Designing a minibinder for an Enterococcus NAD(P)-binding protein

The target was an NAD(P)-binding domain-containing protein from Enterococcus, possibly just one domain of it: MKRLAILGAAGTIGQRSRQKLLERTNRPLVLYARRATERLHEIDAARETIIDGDFLDLGRLVRALQGCQSVFLTDIHDPRATLRVIEAMKLAQVNQLISVAPEKRLCTSAALKQLADLTAPFLAPEKHQLLLQQKNRLMSYQLIVGSELAVRFVHLPSMEECMLQPGGWQEAVAEEMLAMYHCYTA

The starting minibinder was: MKIYKLDDLELEVEQYSENSLDIMIKKKGYMVAFAQVKKDGSIVKAMKLSEKTEKKIREIAKEVLS

Modelled complex:
Amino acid sequence: MKRLAILGAAGTIGQRSRQKLLERTNRPLVLYARRATERLHEIDAARETIIDGDFLDLGRLVRALQGCQSVFLTDIHDPRATLRVIEAMKLAQVNQLISVAPEKRLCTSAALKQLADLTAPFLAPEKHQLLLQQKNRLMSYQLIVGSELAVRFVHLPSMEECMLQPGGWQEAVAEEMLAMYHCYTA
Amino acid sequence: MKIYKLDDLELEVEQYSENSLDIMIKKKGYMVAFAQVKKDGSIVKAMKLSEKTEKKIREIAKEVLS
């Protein structure tokens, strides 16, 4: 039976998706994250394989994705890492991707141009860091869109909405990622 | 890591493999685009790049990946 891979499995979205996949499917899971063995403990040791790795290690990613049906990409904050994931999926011949994406209004050409034109020196340090995070996720989104992978996106809520619902928004994102997975027929 | 300048851009180059470079394209210290260039001159990019920038990236690849 082909496996399901969760990349970023130790993050909140990753762990919520993991729990839902264990409850609602019978598939083996690959749980991939930095320091994964420190941050995760098997819920079902017969079904779960925990792999310590970062997303810049192409060889490890390729090996982790062998025999997978689909990939759940729960973190796209680094476009270099996102590119490695795309490359690893192609090399492992895994075409089905369920990925988080930036807030939908930011994924337009006009929003991209506006974000690229903003100057950082006038922002408070906290807002500057948030702007950089949004630009980085948008670069990742562009790489995935251009990848020719069969992707289904789950757009994250706005930064403001995320701050108003700590924990709850990640649960909702994980629920939508499961819905997108069920759109792929096994 | 090597840094190249092009107009107001800084191109931070890191060799990822024998045949590819990661290029972080920065303006005033923060990343505005990302590209990977391979030995054959092919470019995968996150944001749109000008022809001038793509030409510079290919020149860098020829220099570094030779």
């Amino acid at each position: 039976m082909k496996r399901l891979a969760i990349l970023g499995a130790a993050g909140t979205i990753g762990q919520r998706s993991r729990q839902k996949l264990l409850e609602r499917t019978n598939r083996p899971l690959v749980l991939y994250a930095r320091r994964a063995t420190e941050r995760l403990h098997e819920i079902d040791a017969a079904r779960e394989t925990i792999i310590d790795g970062d997303f810049l290690d192409l060889g490890r990613l390729v090996r982790a994705l062998q025999g997978c049906q689909s990939v759940f990409l729960t973190d796209i904050h680094d476009p270099r890492a996102t590119l490695r994931v795309i490359e690893a999926m192609k090399l492992a011949q895994v075409n089905q991707l369920i990925s988080v994406a930036p807030e939908k209004r930011l994924c337009t050409s006009a929003a991209l141009k506006q974000l690229a034109d903003l100057t950082a020196p006038f922002l408070a340090p906290e807002k500057h860091q948030l702007l950089l995070q949004q630009k980085n996720r948008l670069m990742s989104y562009q790489l995935i869109v251009g990848s020719e992978l069969a992707v289904r996106f789950v757009h994250l809520p706005s930064m403001e909405e995320c701050m108003l619902q700590p924990g709850g928004w990640q649960e909702a994102v994980a629920e939508e990622m499961l819905a997108m997975y069920h759109c792929y027929t096994a | 890591m090597k840094i190249y300048k092009l107009d107001d851009l800084e191109l931070e180059v890191e060799q990822y493999s024998e045949n590819s470079l990661d290029i972080m394209i920065k303006k005033k210290g923060y990343m505005v685009a990302f590209a990977q260039v391979k030995k054959d001159g092919s470019i995968v990019k996150a944001m749109k790049l000008s022809e001038k920038t793509e030409k510079k990236i290919r020149e860098i690849a020829k220099e570094v990946l030779s």

Every structure and every shift in binding described here was computed, not measured.

Trial 1. The starting design served as the first template, and it received isoleucine in place of Val44, which grazed the target's Leu83 and Leu143. With this change, the complex was predicted to hold together about as before. Isoleucine only grazed the same two leucines, so its extra carbon apparently added little. The template kept valine.

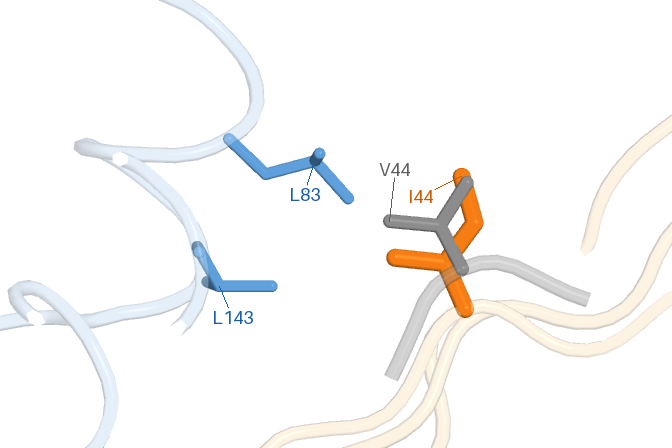
Isoleucine in place of Val44 near the target's Leu83 and Leu143, with the old side chain gray, the new one orange and target residues blue. Throughout, dashed lines are the polar contacts of just the one model drawn; the text counts only contacts that most of the models share.

Trial 2. Two changes came together: methionine in place of Tyr30, which rested on the target's Leu132, and lysine in place of Met31, which lay against its Pro79 and Met139. Following these changes, the target was expected to be bound better than by the template. Met30 reached the target's Thr119, His128 and Leu131. Lys31 took over the contact with Leu132, hydrogen-bonded to Asn136 and made a backbone hydrogen bond with Lys135. This broader grip probably helped, though neither change could be credited alone. Both entered the template.

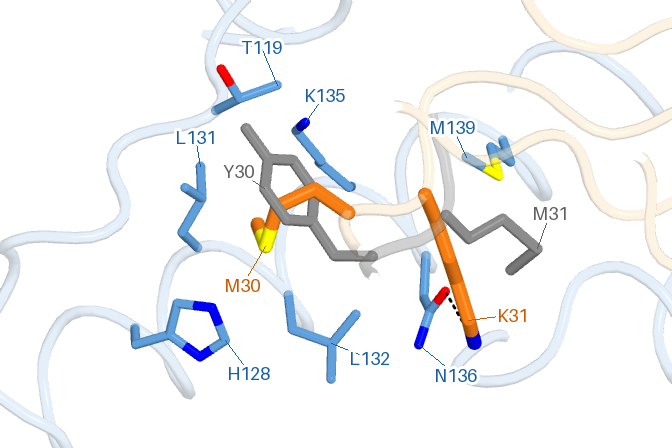
Methionine in place of Tyr30 and lysine in place of Met31, with the target's Thr119, His128, Leu131, Leu132, Lys135 and Asn136.

Trial 3. Next came aspartate in place of Met47, a loop residue that touched the target's Ala116, Leu138 and Met139 and shared a backbone hydrogen bond with Gln142. The short version: worse predicted binding. Asp47 formed a salt bridge with the target's Lys113 and touched Gln142, but gave up the three nonpolar contacts. One charge pair was probably poor compensation for uncovering a greasy patch, and methionine stayed.

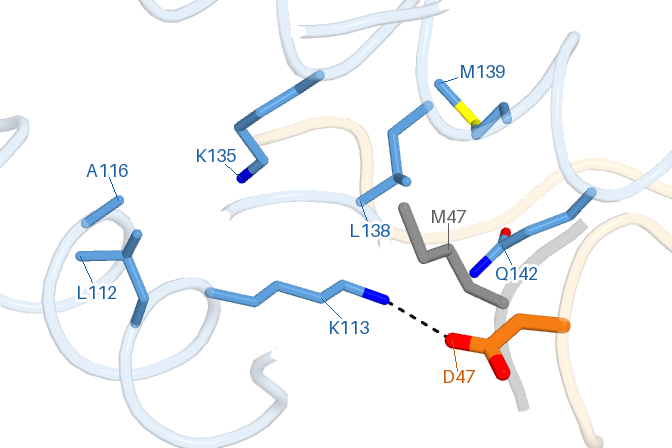
Aspartate in place of Met47, with the target's Lys113, Ala116, Leu138, Met139 and Gln142.

Trial 4. This trial put glutamate in place of Lys45, which only brushed the target's Leu143. Owing to the charge reversal, the modelled complex weakened. Glutamate brushed Leu143 too, so the local contacts did not explain the result. Elsewhere, the binder's Met30 left Thr119, and its Lys31 and Met47 lost their backbone hydrogen bonds to the target, suggesting an indirect effect. Lysine was retained.

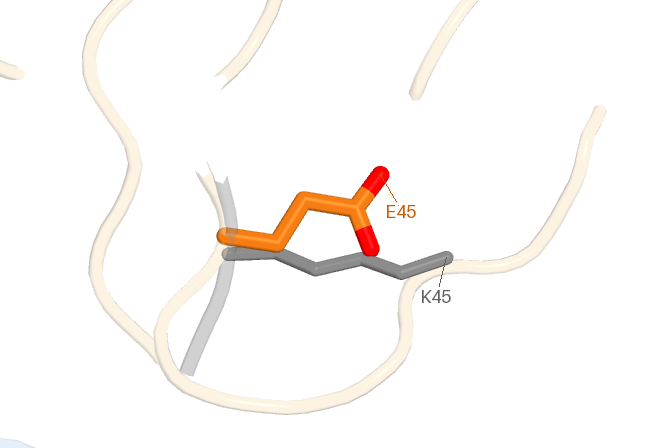
Glutamate in place of Lys45, with no target residue close enough to be drawn.

Trial 5. The change was aspartate in place of Met24, which made glancing contact with the target's Pro79 and Met139. Following it, the target was predicted to be bound far better than by the template. Asp24 formed a salt bridge with the target's Arg80, while the binder's Lys27 gained contact with Thr119 and its Lys31 with Met139. Trading an underused nonpolar side chain for an acid beside an arginine plausibly drove the gain. This became the template.

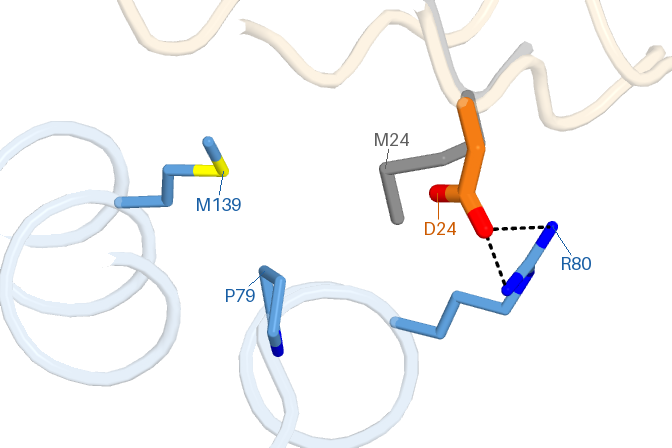
Aspartate in place of Met24, with the target's Pro79, Arg80 and Met139.

Trial 6. This trial combined leucine in place of Tyr16, which leaned on and hydrogen-bonded to the target's Arg84, with phenylalanine in place of Gln36, which touched its Leu83. In short, predicted binding was far worse. No reliable bound arrangement emerged, so there were no new contacts to read and no way to divide the blame. Neither change was kept.

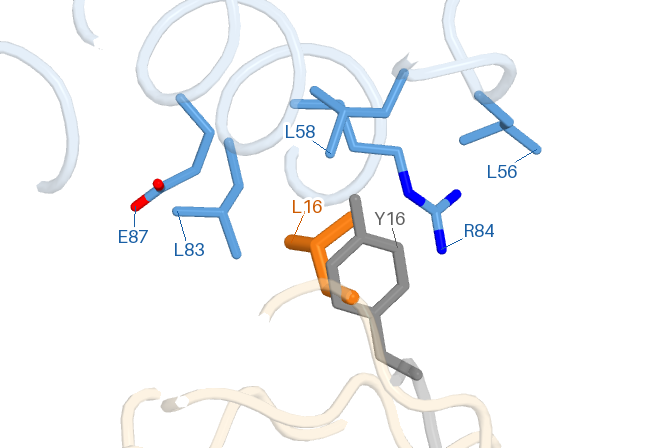
Leucine in place of Tyr16, with the target's Leu56, Leu58, Leu83, Arg84 and Glu87.

Trial 7. Position 36 was then changed alone, with methionine in place of Gln36, the neighbor of the target's Leu83. Owing to this change, the modelled complex strengthened. Met36 kept that contact, and a flexible nonpolar side chain probably suited the leucine better than a polar amide did. The binder's Tyr16 also traded its hydrogen bond with Arg84 for bonds to the backbone of the target's Leu56 and Leu58. Met36 joined the template.

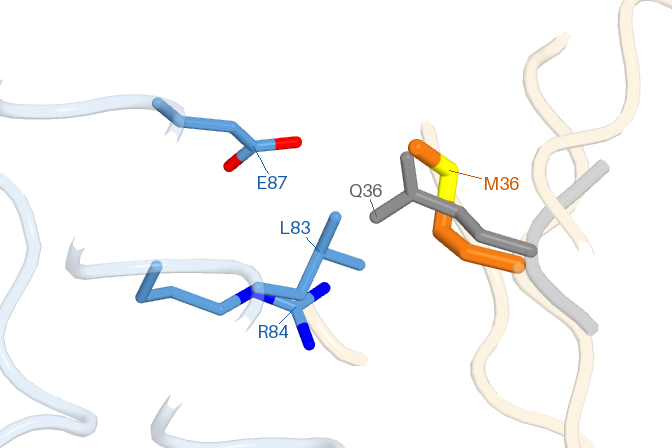
Methionine in place of Gln36, with the target's Leu83, Arg84 and Glu87.

Trial 8. Phenylalanine in place of Tyr16 removed the hydroxyl from a residue that bonded to the target's backbone at Leu56 and Leu58 and lay against Arg84. Afterward, the target was expected to be bound about as well as by the template. Phe16 lost the hydrogen bonds but nestled against Leu56 and Arg84, suggesting that the ring could do the job without the hydroxyl. Tyrosine remained.

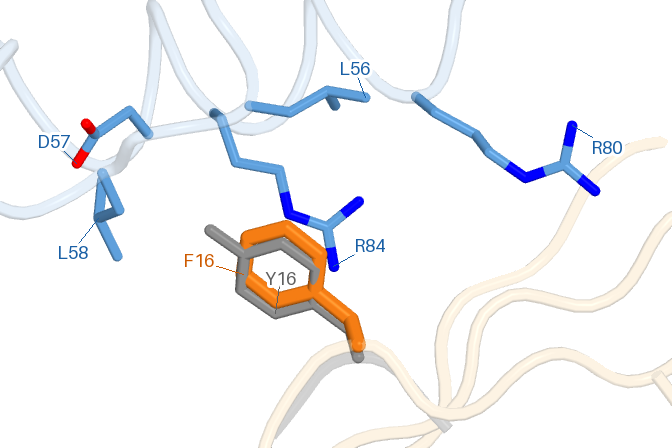
Phenylalanine in place of Tyr16, with the target's Leu56, Leu58 and Arg84.

Trial 9. Next was arginine in place of Met36, which sat against the target's Leu83. The short version: far worse predicted binding. Arg36 still touched Leu83 and formed a salt bridge with the target's Glu87, but it also brought a positive charge close to Arg84. The binder's Tyr16 lost its bonds to the target backbone, and Lys31 left Leu132. Repulsion from Arg84 may have outweighed the new bridge. The template kept methionine.

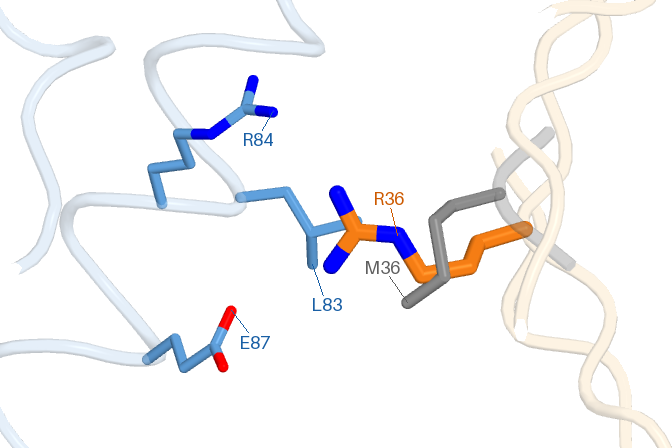
Arginine in place of Met36, with the target's Leu83, Arg84 and Glu87.

Trial 10. This trial put glutamine in place of Lys27, which rested against the target's Thr119. Owing to the swap, the complex was computed to weaken. Gln27 scarcely reached Thr119, and the binder's Met30 lost contact with Leu132. Lysine's longer chain probably helped seat this edge of the interface, and it stayed.

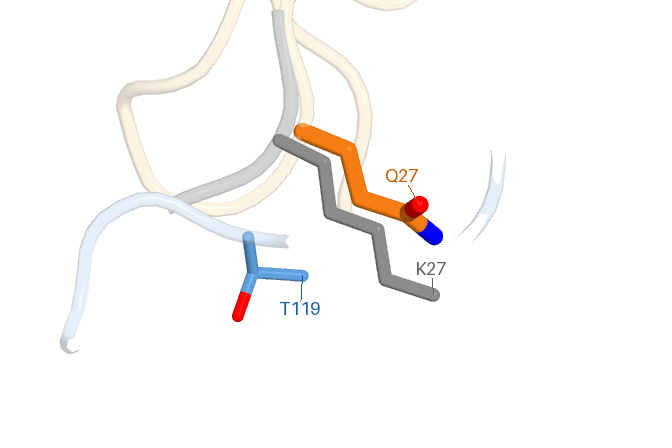
Glutamine in place of Lys27, with the target's Thr119.

Trial 11. The change was leucine in place of Ser20, which just skimmed the target's Arg84. Following it, the target was predicted to be bound far worse than by the template. The variant could not be placed on the target with confidence. Leucine may have crowded the arginine or disturbed the binder's own strand, but no contacts were available to confirm either idea. Serine was retained.

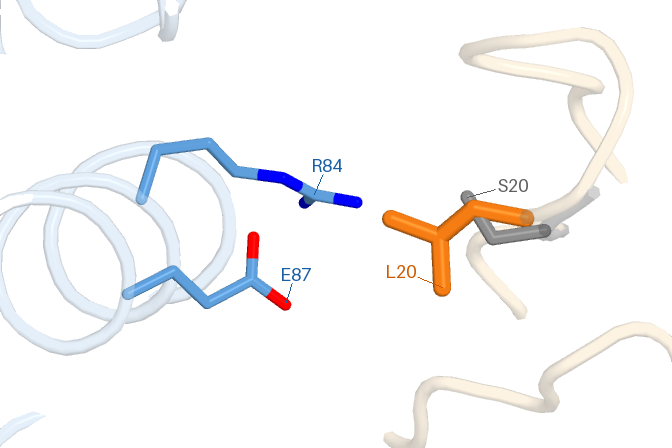
Leucine in place of Ser20, with the variant laid onto the earlier design's pose beside the target's Arg84 and Glu87.

Trial 12. Glycine in place of Ala46 took away a methyl group that fitted against the target's Met139 and Leu143. In brief, predicted binding was far worse, and the position of the binder became uncertain. The methyl probably filled a small nonpolar space, and glycine's flexibility may also have loosened the strand. Alanine stayed.

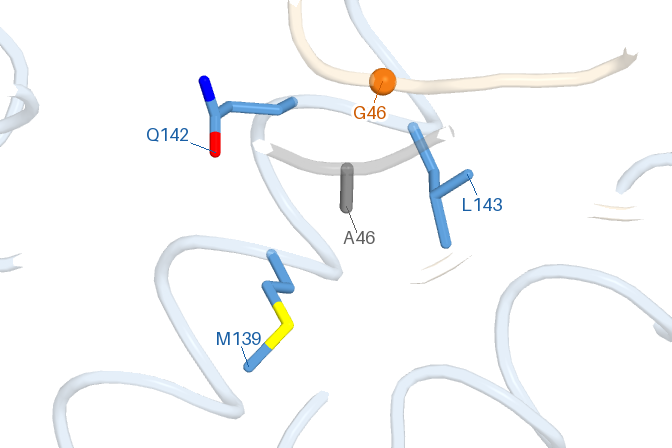
Glycine in place of Ala46, with the target's Met139, Gln142 and Leu143.

Trial 13. This trial paired glutamine in place of Gly29, a loop residue grazing the target's His128, with threonine in place of Ala33, which grazed its Met139. Owing to the pair, the modelled complex weakened greatly. Both new residues kept the same faint contacts, but the binder's Met30 left Leu132, and Met47 lost Met139 and its backbone bond with Gln142. The added bulk may have shifted the binder, though neither change could be singled out. Both were dropped.

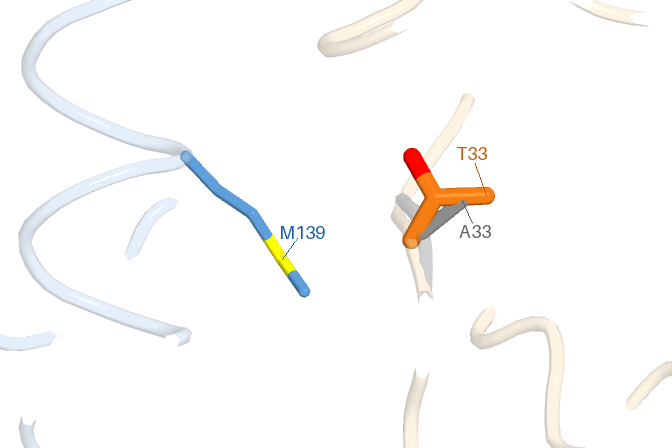
Threonine in place of Ala33, with the target's Met139.

Trial 14. Next came isoleucine in place of Val32, which lightly touched the target's Ala116, Thr119, Lys135 and Met139. Following this change, the target was expected to be bound about as well as by the template. Isoleucine met the same four residues just as lightly, suggesting room to spare. The template was unchanged.

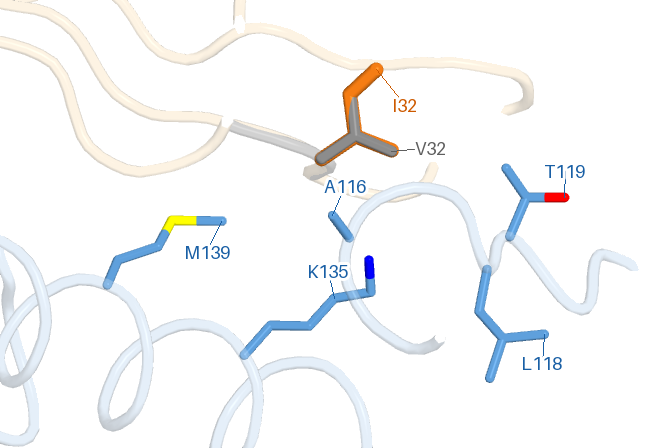
Isoleucine in place of Val32, with the target's Ala116, Thr119, Lys135 and Met139.

Trial 15. The change was asparagine in place of Asp22, which lay against the target's Arg80 and formed salt bridges with both Arg80 and Arg84. The short version: far worse predicted binding. Asn22 still touched Arg80, but both bridges vanished, and the binder's Tyr16 moved from Leu56 and Leu58 toward Leu83 and the backbone of Arg84. Since the two side chains are nearly the same size, the lost charge was the likely cause. Aspartate stayed.

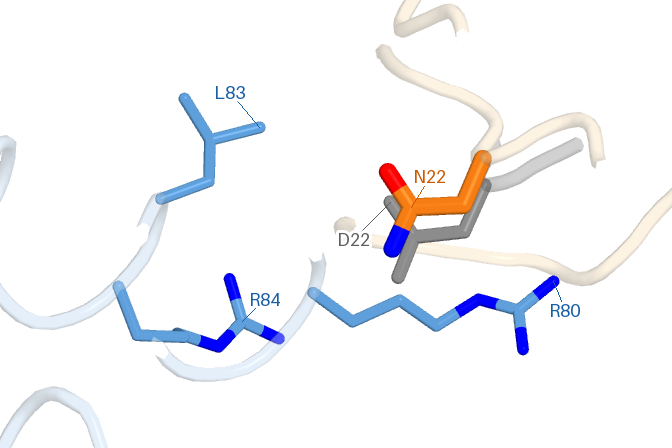
Asparagine in place of Asp22, with the target's Arg80, Leu83 and Arg84.

Trial 16. This trial put glutamine in place of Phe34, whose ring contacted the target's Pro79, Arg80, Leu83 and Leu143. Owing to this change, the complex was predicted to weaken sharply. Gln34 held on to Pro79 alone, and the binder's Asp22 lost its bridge to Arg80. New contacts from the binder's Lys38 to Glu87 and from Val44 to Leu83 did not make up the difference. The ring probably anchored this largely nonpolar patch, and it was kept.

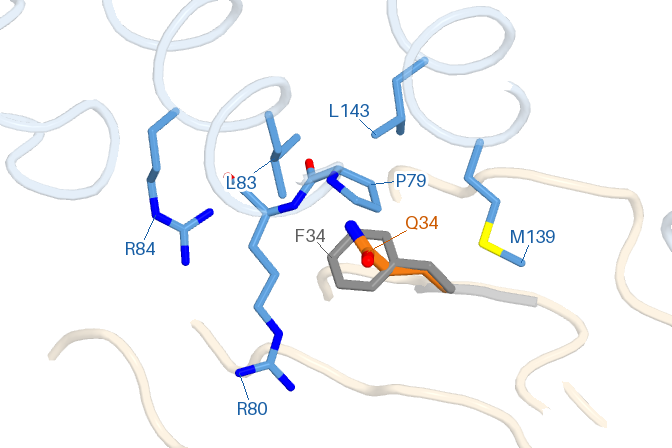
Glutamine in place of Phe34, with the target's Pro79, Arg80, Leu83 and Leu143.

Trial 17. Position 32 was revisited with glutamine in place of Val32, the loose neighbor of the target's Ala116, Thr119, Lys135 and Met139. Following the swap, the target was predicted to be bound about as well as by the template. Gln32 added a hydrogen bond to Lys135, which perhaps only replaced bonds to water. Like isoleucine, glutamine was tolerated here but not adopted.

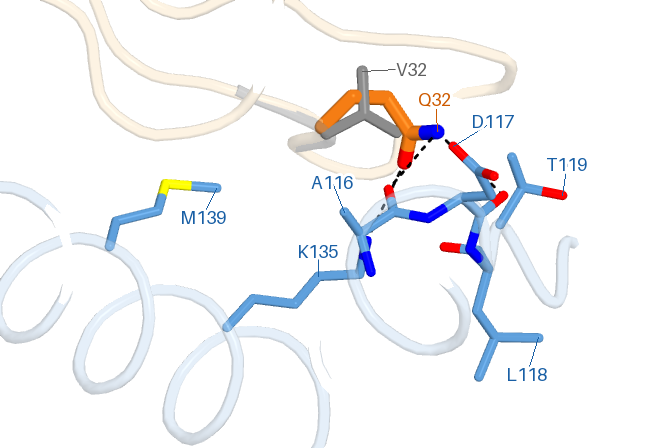
Glutamine in place of Val32, with the target's Ala116, Thr119, Lys135 and Met139.

Trial 18. Leucine in place of Tyr16 was now tried alone, replacing the residue that lay against the target's Arg84 and bonded to its backbone at Leu56 and Leu58. In short, predicted binding was worse. Leu16 touched Arg80 and Arg84 but lost the link to Leu56 and Leu58. Phenylalanine had managed without the hydrogen bonds, so the missing aromatic ring was the likelier problem. Tyrosine stayed.

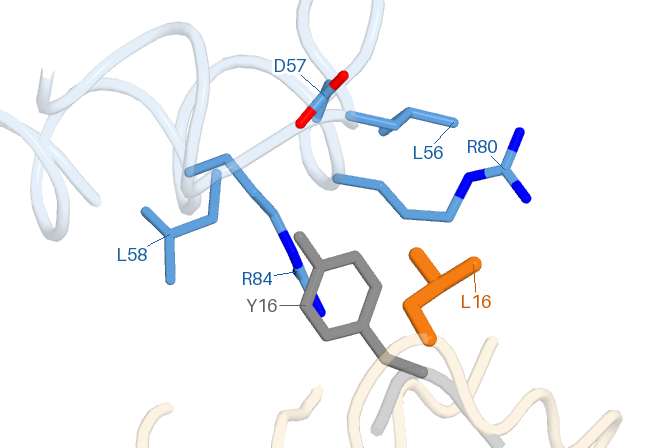
Leucine in place of Tyr16, with the target's Leu56, Leu58, Arg80 and Arg84.

The best design was the template from trial 7, carrying Asp24, Met30, Lys31 and Met36. It was predicted to bind far better than the starting design, with a confidently modelled interface.

Its sequence was: MKIYKLDDLELEVEQYSENSLDIDIKKKGMKVAFAMVKKDGSIVKAMKLSEKTEKKIREIAKEVLS

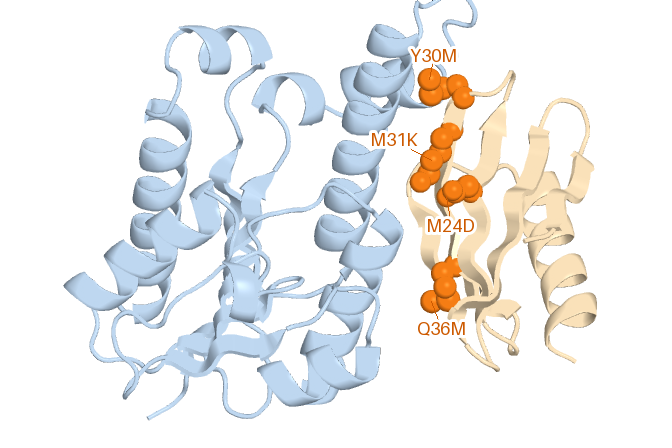
The whole final complex, with the target pale blue, the binder pale orange and the side chains that differ from the start as orange spheres.

The predictions favored negative charge facing the target's Arg80 and Arg84. The binder's Asp22 bridged both, and a neutral amide was no substitute. Aspartate at binder position 24 brought the largest predicted gain, although its bridge to Arg80 was not among the final model's main contacts. Nearby, position 16 needed an aromatic ring, with tyrosine and phenylalanine about equal.

They also favored nonpolar side chains over the target's greasy surface: Phe34 on Pro79, Leu83 and Leu143, Met36 on Leu83, Ala46 on Met139 and Leu143, and Met47 on Ala116, Leu138 and Met139. Along the target's stretch from His128 to Met139, the binder's Met30 and Lys31 were favored as a pair, while its long Lys27 reached Thr119. Binder positions 32 and 44 tolerated the changes tried without any clear gain.

Finally, the predictions argued against positive charge at binder position 36, acids at 45 or 47, glutamine at 27 or 34, leucine at 20, glycine at 46, and enlarging 29 and 33 together. A new salt bridge was not enough when it uncovered a nonpolar patch or brought like charges together.